# Mutating a minibinder against a Bacillales methyltransferase

The surface this binder covers is a patch of helices and loops on methylphosphotriester-DNA--protein-cysteine S-methyltransferase from Bacillales. It combines a largely hydrophobic stretch with a more polar region of serine and histidine side chains. The binder, 67 residues long, lays two helices across it.

Target sequence: MKMLGSVPTELEWQAIEDNNAKVDKEFVYAVTSTKICCRPSCPSKNPNKENVRIYRNVELAMEAGFRPCKRCKPGGIRLPDEIWTDQMNQYMDQNYTEHITLQFLADTFHGSPYHLQRVYKKAKGYSPTEYLQKVRINKAVELLQNTGLSVEEVGHQVGLHNTSYFITLFKSLVGTTPKQYKKTLEGR

Starting binder: SEIRRMLRDFIMGVRQYLRFILPVIREIRRNGPTEYTIRQLRAYIEYLRRYIREELREILEVYREQQ

Co-folded model of the target and the binder:
């Protein structure tokens, strides 16, 4: 299965512009116009942001048709469990609004629920459910910061259609309710 | 049973690791080996060997405890 690259976040783009080697193990960037993927610290000329996609590792970028830059030689060999779990994370990053269950991930990524959960927890230190929750809440924070959407609308847009559950989860991960968080942003 | 579930999960795990190994072999056949693809293949094969060894050990331990 080929995974689509994501548009760089502000932090990821800043790391590329700064040639920040500290994040070299966190992601690679792929340049759609040249079909080359690079580490964030690549000494080559910085690409146009519009042409950049992010992959969690070089193996995912190569699956998508990009070749490793000969100059910066991105990534060392990542082991199958790391690649497998990065594929799941990249899928969840891109599809967090959808209904995603452990069984769905197991079916999609060719494992059993038991095996998947064991391997994922070992490789990542958290469960797929915990990761998906973090992705959704991080997006909710972005929506609250950048839009005028209501708490209910934000929950729906991040794939949490039960507003009560969304509020509880947001508070557990952020420390305040979405309403309280929104209020602090307004300075009111 | 517990043993049947463990064997099913084991087979699924082997299949998953083969999904990583086979594309590397195809890449080598298509474009020839490189230092990167040879290291990749060696690492993946060693990882599969360790997985098989460890999972079969666990299955045998459960079997012995049920005797």
């Amino acid at each position: 299965m080929k995974m689509l690259g994501s548009v760089p976040t502000e932090l990821e783009w800043q790391a590329i512009e700064d040639n920040n080697a500290k994040v070299d193990k966190e992601f690679v960037y792929a340049v759609t116009s040249t079909k080359i993927c690079c580490r964030p610290s690549c000494p080559s000329k910085n690409p146009n942001k519009e042409n950049v996609r992010i992959y969690r590792n070089v193996e995912l970028a190569m699956e998508a048709g990009f070749r490793p830059c000969k100059r910066c030689k991105p990534g060392g060999i990542r082991l199958p469990d790391e690649i497998w779990t990065d594929q799941m994370n990249q899928y969840m990053d891109q599809n967090y609004t959808e209904h995603i269950t452990l069984q769905f991930l197991a079916d999609t990524f060719h494992g059993s629920p038991y095996h998947l959960q064991r391997v994922y927890k070992k490789a990542k230190g958290y469960s797929p459910t915990e990761y998906l929750q973090k992705v959704r809440i991080n997006k909710a924070v972005e929506l609250l910061q950048n839009t005028g959407l209501s708490v209910e609308e934000v929950g729906h847009q991040v794939g949490l259609h039960n507003t009560s559950y969304f509020i509880t989860l947001f508070k557990s991960l952020v420390g305040t309710t979405p309403k309280q968080y929104k209020k602090t942003l307004e300075g009111r | 049973s517990e043993i049947r579930r463990m064997l099913r999960d084991f087979i699924m795990g082997v299949r998953q690791y083969l999904r990583f190994i086979l594309p590397v072999i195809r890449e080598i056949r298509r474009n020839g080996p490189t230092e990167y693809t040879i290291r990749q293949l060696r690492a993946y094969i060693e990882y599969l060997r360790r997985y098989i060894r460890e999972e079969l050990r666990e299955i045998l331990e459960v079997y012995r405890e049920q005797q």

All complex structures here are predicted, and every effect on binding is judged from those models rather than measured. Each mutant is built from and compared with the reference, the best design so far, which at first is the starting binder. Mutated positions always belong to the binder, and the residues they touch belong to the target.

Mutant 1. Three mutations fall in the first helix: Asp9 to Phe, Tyr17 to Leu and Phe20 to Val. Asp9 hydrogen-bonds to the target's Ser112 and touches Tyr114, Tyr17 bonds to Asp81 beside Pro80, and Phe20 covers Pro80, Ile83 and Trp84. Compared with the reference, this binder shows a predicted loss of affinity. The model cannot place it reliably, perhaps because two hydrogen-bonding groups are gone and valine covers less hydrophobic surface than phenylalanine.

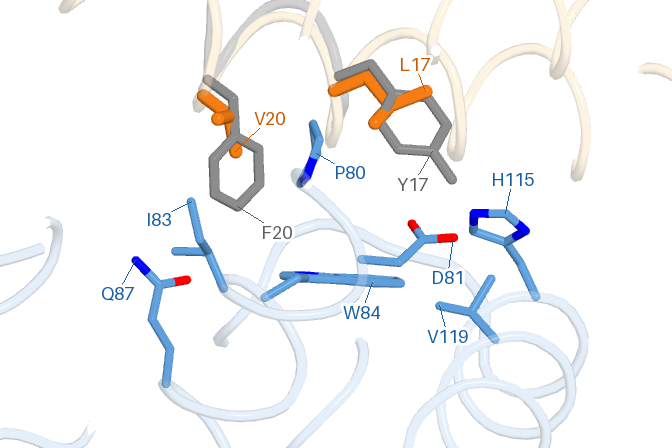
Tyr17 to Leu and Phe20 to Val, overlaid on the reference pose near target Pro80, Asp81, Ile83 and Trp84, with old side chains gray, new ones orange and target residues blue. Dashes in these pictures mark polar contacts in a single prediction; some don't hold up in repeat predictions, and the text doesn't count them.

Mutant 2. In the second helix, the mutations are Tyr44 to Val, Tyr47 to His and Tyr51 to Phe. Tyr44 rests on the target's Pro80, Tyr47 lies along Leu79, Pro80 and Asp81 and bonds to the aspartate, and Tyr51 meets His115. Together they make for a worse binder in the prediction. No dependable arrangement emerges. Lost aromatic surface is a possible cause, but the three effects cannot be separated.

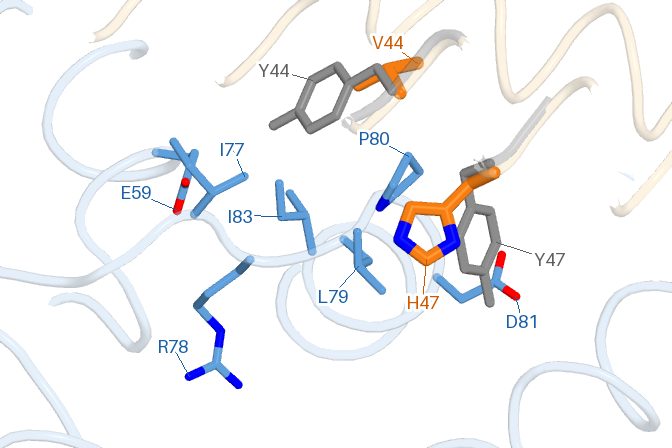
Tyr47 to His and Tyr44 to Val, overlaid on the reference pose near target Leu79, Pro80 and Asp81.

Mutant 3. Tyr17 to Lys, Tyr44 to His and Tyr47 to His replace three rings that touch the target's Pro80, two of which also bond to Asp81. This form is predicted to perform far worse than the reference. Its position on the target is uncertain. Lysine could in principle pair with the aspartate, but the proline probably loses much of its nonpolar cover.

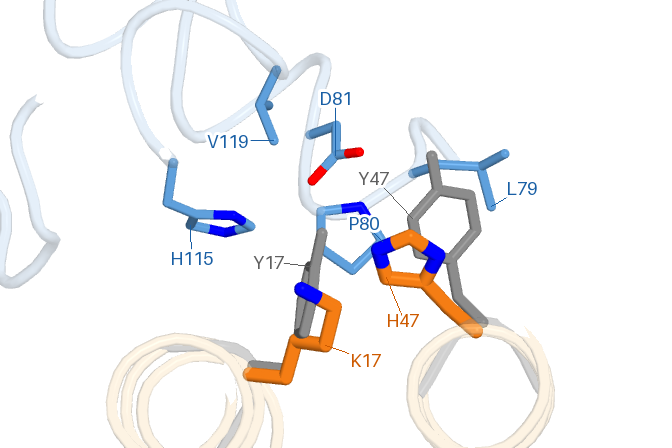
Tyr47 to His and Tyr17 to Lys, overlaid on the reference pose near target Pro80, Asp81 and His115.

Mutant 4. This mutant combines Gln16 to Asn, Asn31 to Asp and Tyr47 to His. Gln16 leans on the target's Trp84, Asn31 has no lasting contact, and Tyr47 spans Leu79 to Asp81. With these mutations the modelled complex seems more tightly bound, and it becomes the reference. Asn16 still meets Trp84, Asp31 stays clear, and His47 keeps the hydrogen bond to Asp81 while releasing Leu79 and Pro80. Elsewhere, the binder's Glu27 gains a salt bridge to the target's Lys25, which binder Tyr36 now touches too. The binder may have settled slightly differently, though no single mutation can take the credit. Histidine at 47 is evidently acceptable, which points to its companions in the previous two mutants.

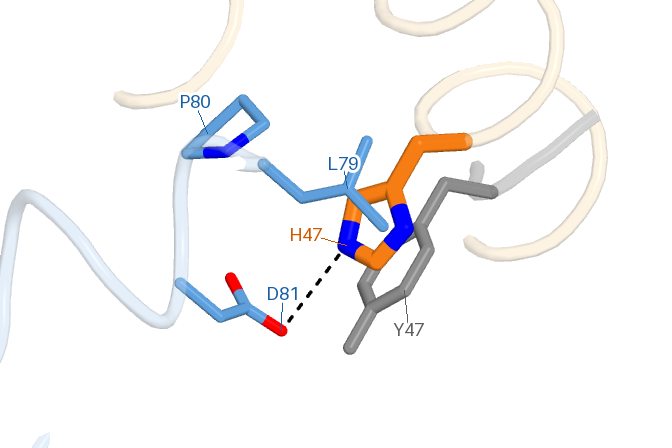
Tyr47 to His beside target Leu79, Pro80 and Asp81.

Mutant 5. The next pair is Gly13 to Asp and Tyr44 to Trp. Gly13 only grazes the target's His115, while Tyr44 now bonds to the backbone of Arg78 and lies over Leu79 and Pro80. Relative to the reference, the binder shows a computed gain in affinity, and both mutations are carried forward. Asp13 hydrogen-bonds to the side chain and backbone of Ser112 and touches His115. Trp44 keeps the tyrosine's contacts and also reaches Ile83. Binder Tyr17 gains a bond to His115, although Asp9 and Arg19 lose theirs to target Ser112 and His110. Filling a gap with a polar group and widening a hydrophobic contact could both contribute.

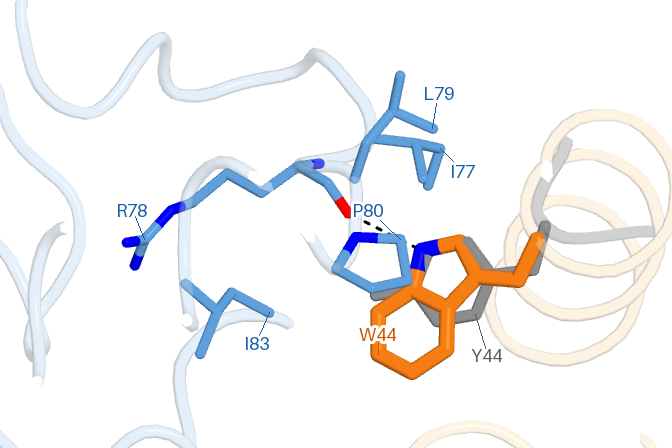
Tyr44 to Trp among target Arg78, Leu79, Pro80 and Ile83.

Mutant 6. Glu27 to Arg alters the residue that forms a salt bridge with the target's Lys25. It makes for a much worse binder by prediction. The model no longer settles on a binding position. Reversing the charge probably turns attraction to the lysine into repulsion.

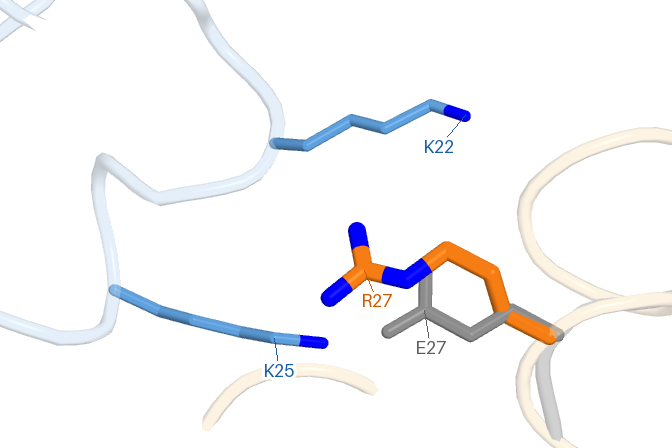
Glu27 to Arg, overlaid on the reference pose near target Lys22 and Lys25.

Mutant 7. Arg39 to Tyr, Ala43 to Met and His47 to Leu run along the second helix. Arg39 and Ala43 touch the target's Ile77, Arg39 also bonds to the backbone of Gly75, and His47 touches Leu79 and bonds to Asp81. This form is expected to perform far below the reference. Its placement is unreliable. Leucine cannot hydrogen-bond to the aspartate, and methionine may crowd a space that alanine fits.

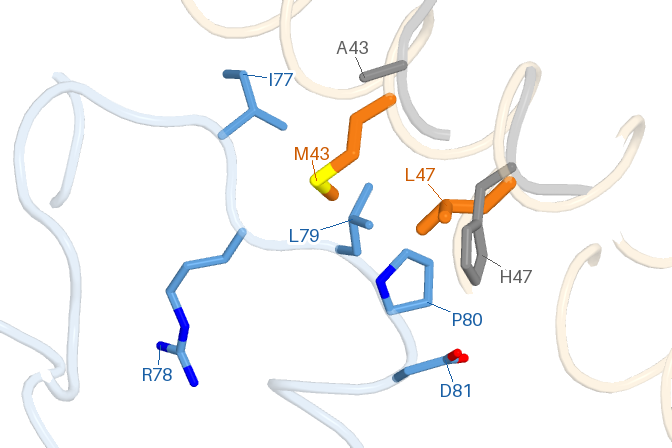
His47 to Leu and Ala43 to Met, overlaid on the reference pose near target Ile77, Leu79 and Asp81.

Mutant 8. Asp9 to Gln changes a side chain that now simply rests against the target's Ser112. With it, the predicted complex seems much more loosely bound. No trustworthy structure results, and one modest contact hardly explains so large an effect. The negative charge may matter, since Ser112 lies near the start of a target helix, where acidic groups are often favorable.

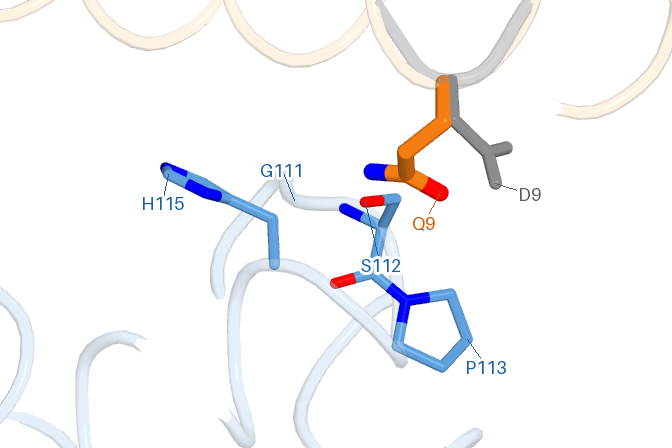
Asp9 to Gln, overlaid on the reference pose near target Gly111, Ser112 and Pro113.

Mutant 9. Asp9 to Ser comes with Ala43 to Phe, at positions touching the target's Ser112 and Ile77 respectively. Compared with the reference, the binder shows a large predicted loss of affinity. The docking is again uncertain. Serine, like glutamine, removes the charge at 9, and phenylalanine may be too bulky at 43. Either could be enough.

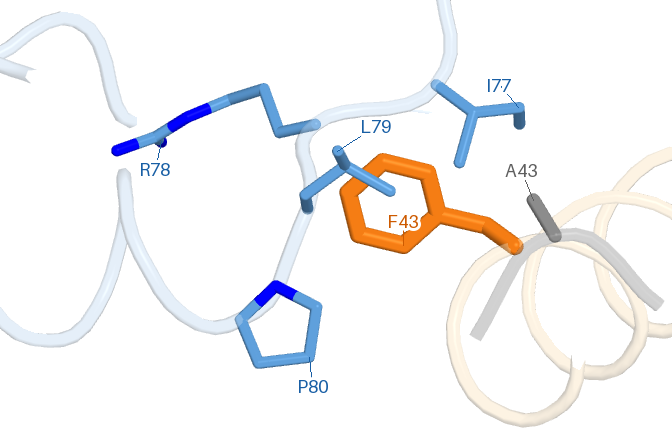
Ala43 to Phe, overlaid on the reference pose near target Ile77, Arg78 and Leu79.

Mutant 10. The mutations are Tyr17 to Arg, Glu27 to Thr and Thr37 to Arg. Tyr17 touches the target's Pro80 and bonds to both Asp81 and His115, Glu27 pairs with Lys25, and Thr37 just brushes that lysine. In the model, they make for a far worse binder. Arg17 forms a salt bridge with Asp81 but gives up Pro80 and His115, and neither Thr27 nor Arg37 holds a contact. Binder Asp13 also loses its bonds to Ser112, while Asp9 regains one. The new ion pair apparently cannot repay the network that is lost.

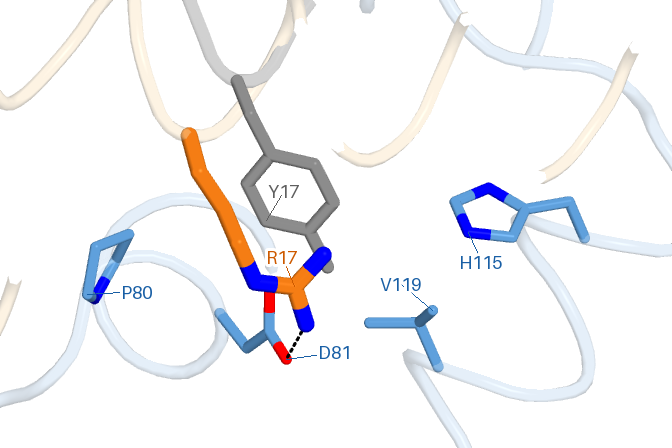
Tyr17 to Arg near target Pro80, Asp81 and His115.

Mutant 11. Val24 to Ala, Tyr36 to Glu and His47 to Phe are made together. Val24 has no regular partner, Tyr36 lies against the target's Lys25 and Ile77, and His47 bonds to Asp81. This form performs far worse than the reference in the prediction. The model finds no convincing fit. Phenylalanine offers the aspartate no hydrogen bond, and glutamate is probably a poor neighbor for isoleucine.

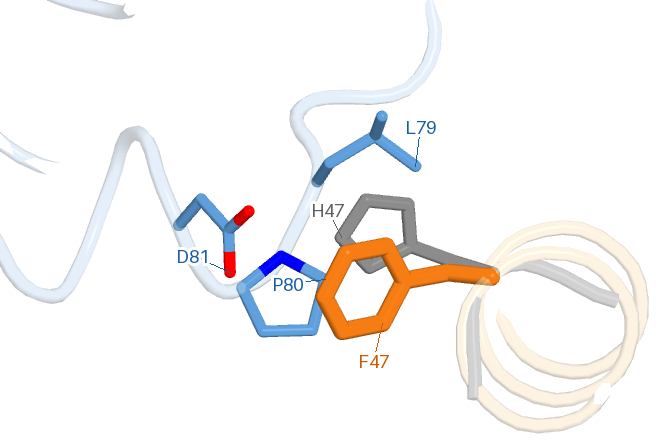
His47 to Phe, overlaid on the reference pose near target Leu79, Pro80 and Asp81.

Mutant 12. Tyr17 to Leu and Tyr36 to Asp replace one ring that links the target's Pro80, Asp81 and His115 and another that touches Lys25 and Ile77. With both, the computed complex seems far more loosely bound. Its geometry is left in doubt. Leucine cannot make the tyrosine's hydrogen bonds, and aspartate likely leaves Ile77 less well covered.

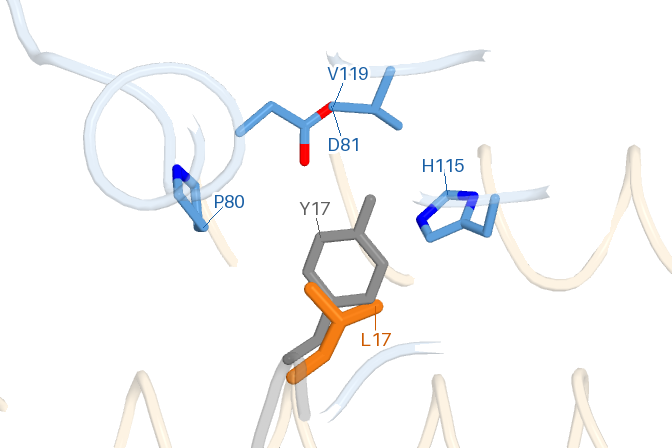
Tyr17 to Leu, overlaid on the reference pose near target Pro80, Asp81 and His115.

Mutant 13. His47 to Arg is made alone, where the histidine touches the target's Leu79 and bonds to Asp81. Set against the reference, the binder shows a steep drop in predicted affinity. It cannot be positioned with confidence. Although arginine complements aspartate in charge, its long side chain may not fit where the compact ring does.

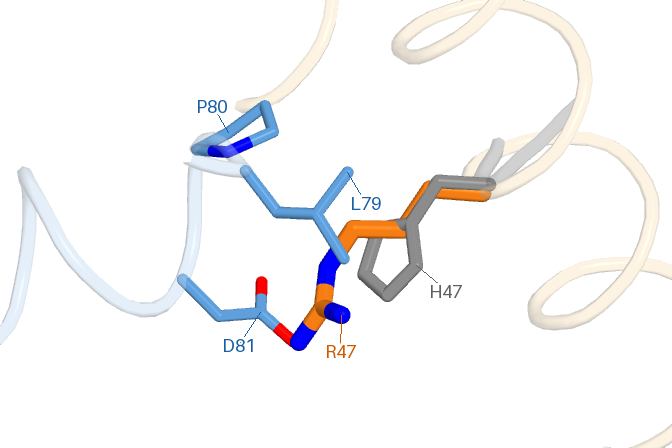
His47 to Arg, overlaid on the reference pose near target Leu79, Pro80 and Asp81.

Mutant 14. Met12 to Ile changes a residue lying against the target's Gly111 and Ser112. It makes for a better binder in the prediction, and this mutant becomes the reference. Ile12 touches only Gly111, so the contacts do not explain the gain. A shorter, less flexible side chain may sit more comfortably against this loop.

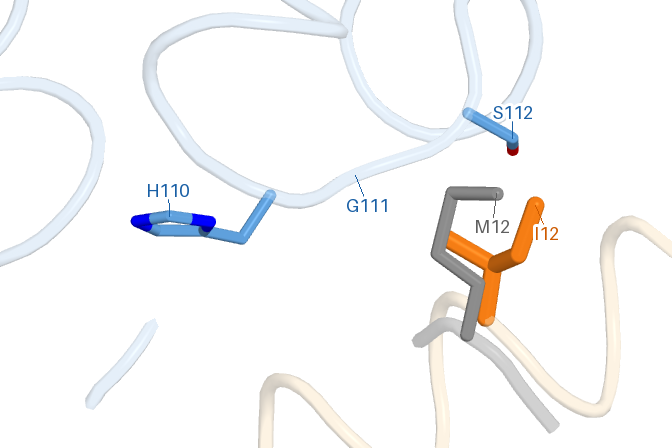
Met12 to Ile beside target His110, Gly111 and Ser112.

Mutant 15. Gln40 to Lys and Tyr51 to Phe alter residues that touch the target's Ile77 and His115 respectively. This form is predicted to fare far worse than the reference. Both new side chains keep the same partners, leaving the cause unclear. Lysine brings a positive charge to a loop that already carries the target's Arg78, while phenylalanine removes a hydroxyl.

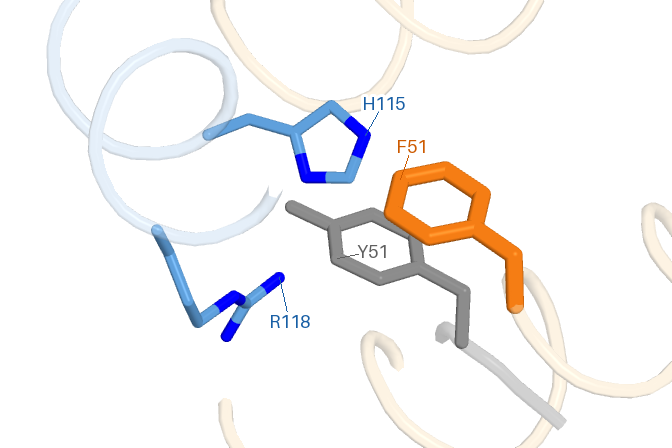
Tyr51 to Phe near target His115 and Arg118.

Mutant 16. Asp13 to Pro replaces the residue that bonds to the target's Ser112 and touches His115. With proline, the modelled complex seems much more loosely bound. No credible binding position is found. Proline cannot make the aspartate's hydrogen bonds and probably also distorts the binder's first helix.

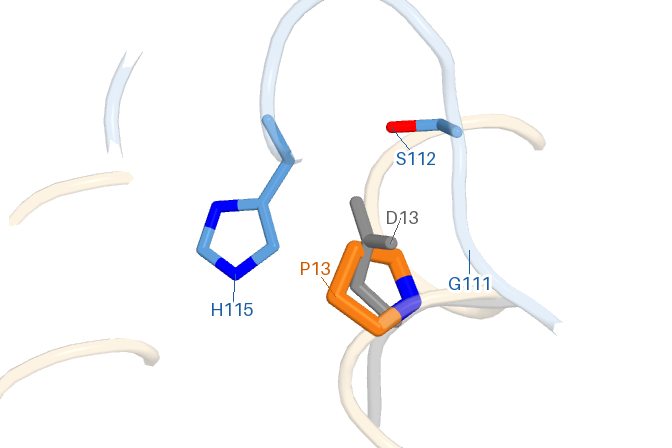
Asp13 to Pro, overlaid on the reference pose near target Gly111, Ser112 and His115.

Mutant 17. This mutant carries Ala43 to Val, Tyr51 to Phe and Glu61 to Arg. Ala43 now only skims the target's Ile77 and Leu79, Tyr51 meets His115, and Glu61 has no stable contact. The binder shows about the same predicted affinity as the reference, which is retained. Val43 rests on Ile77, Phe51 keeps His115, and Arg61 stays clear. Elsewhere, binder Trp44 loses Leu79 and binder Glu58 loses a salt bridge to Arg118, so gains and losses may cancel. That phenylalanine is tolerated here suggests Lys40 was the greater problem in mutant 15.

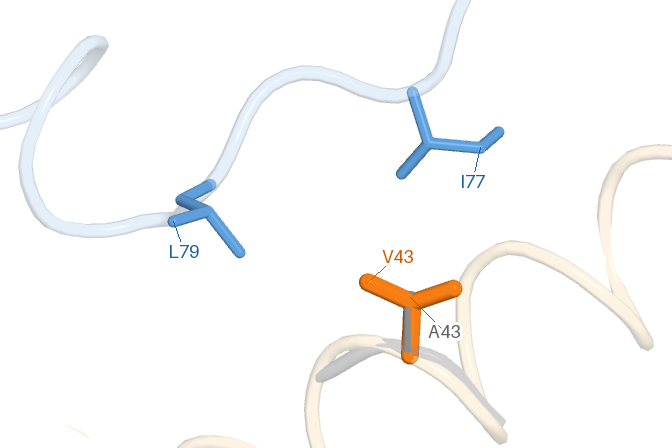
Ala43 to Val beside target Ile77 and Leu79.

Mutant 18. Ile12 to Phe is paired with His47 to Tyr, which restores the starting residue. Ile12 touches the target's Gly111, and His47 touches Leu79 and bonds to Asp81. The pair makes for a far worse binder by prediction. The complex has no well-defined arrangement. Phenylalanine may crowd the glycine loop, or tyrosine may no longer fit now that position 44 is tryptophan.

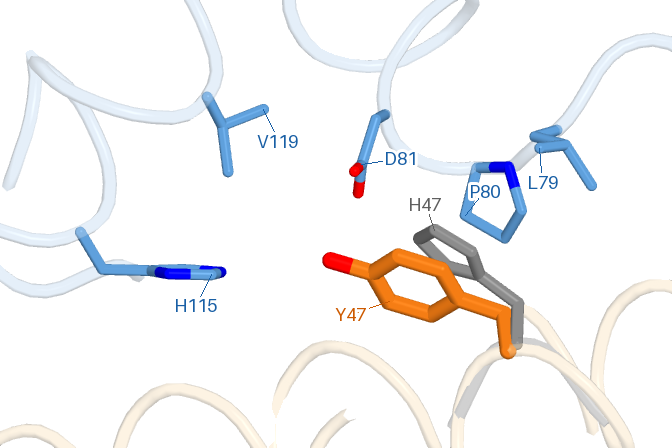
His47 to Tyr, overlaid on the reference pose near target Leu79, Pro80 and Asp81.

The best design overall is mutant 14, predicted to bind far better than the starting binder, with a confidently modelled interface. It carries Met12 to Ile, Gly13 to Asp, Gln16 to Asn, Asn31 to Asp, Tyr44 to Trp and Tyr47 to His.

Final binder: SEIRRMLRDFIIDVRNYLRFILPVIREIRRDGPTEYTIRQLRAWIEHLRRYIREELREILEVYREQQ

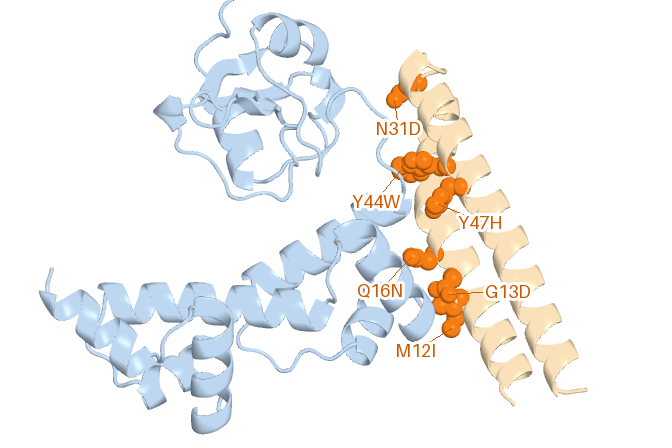
The final complex, with the target pale blue, the binder pale orange and side chains that differ from the start as orange spheres.

Against this target, the predictions favor aromatic cover for the hydrophobic patch: binder Phe20 and Trp44 over Pro80 and Ile83, with Phe20 extending to Trp84 and Tyr36 lying against Ile77. The target's Asp81 appears best served by rings that can hydrogen-bond, namely binder Tyr17, which also reaches His115, and His47. At the target's Gly111 and Ser112 loop, the models favor isoleucine at binder position 12 and aspartates at 9 and 13. At the edges, binder Glu27 pairs with Lys25, and Glu55 and Glu58 pair with Arg118.

On single mutations, the predictions argue against glutamine at 9, proline at 13, and arginine at 27 or 47. Less certainly, because these came in combinations, they discourage losing the rings at 17, 20, 36 and 44, adding bulk at 12 or 43, placing lysine at 40, and putting a purely hydrophobic side chain at 47.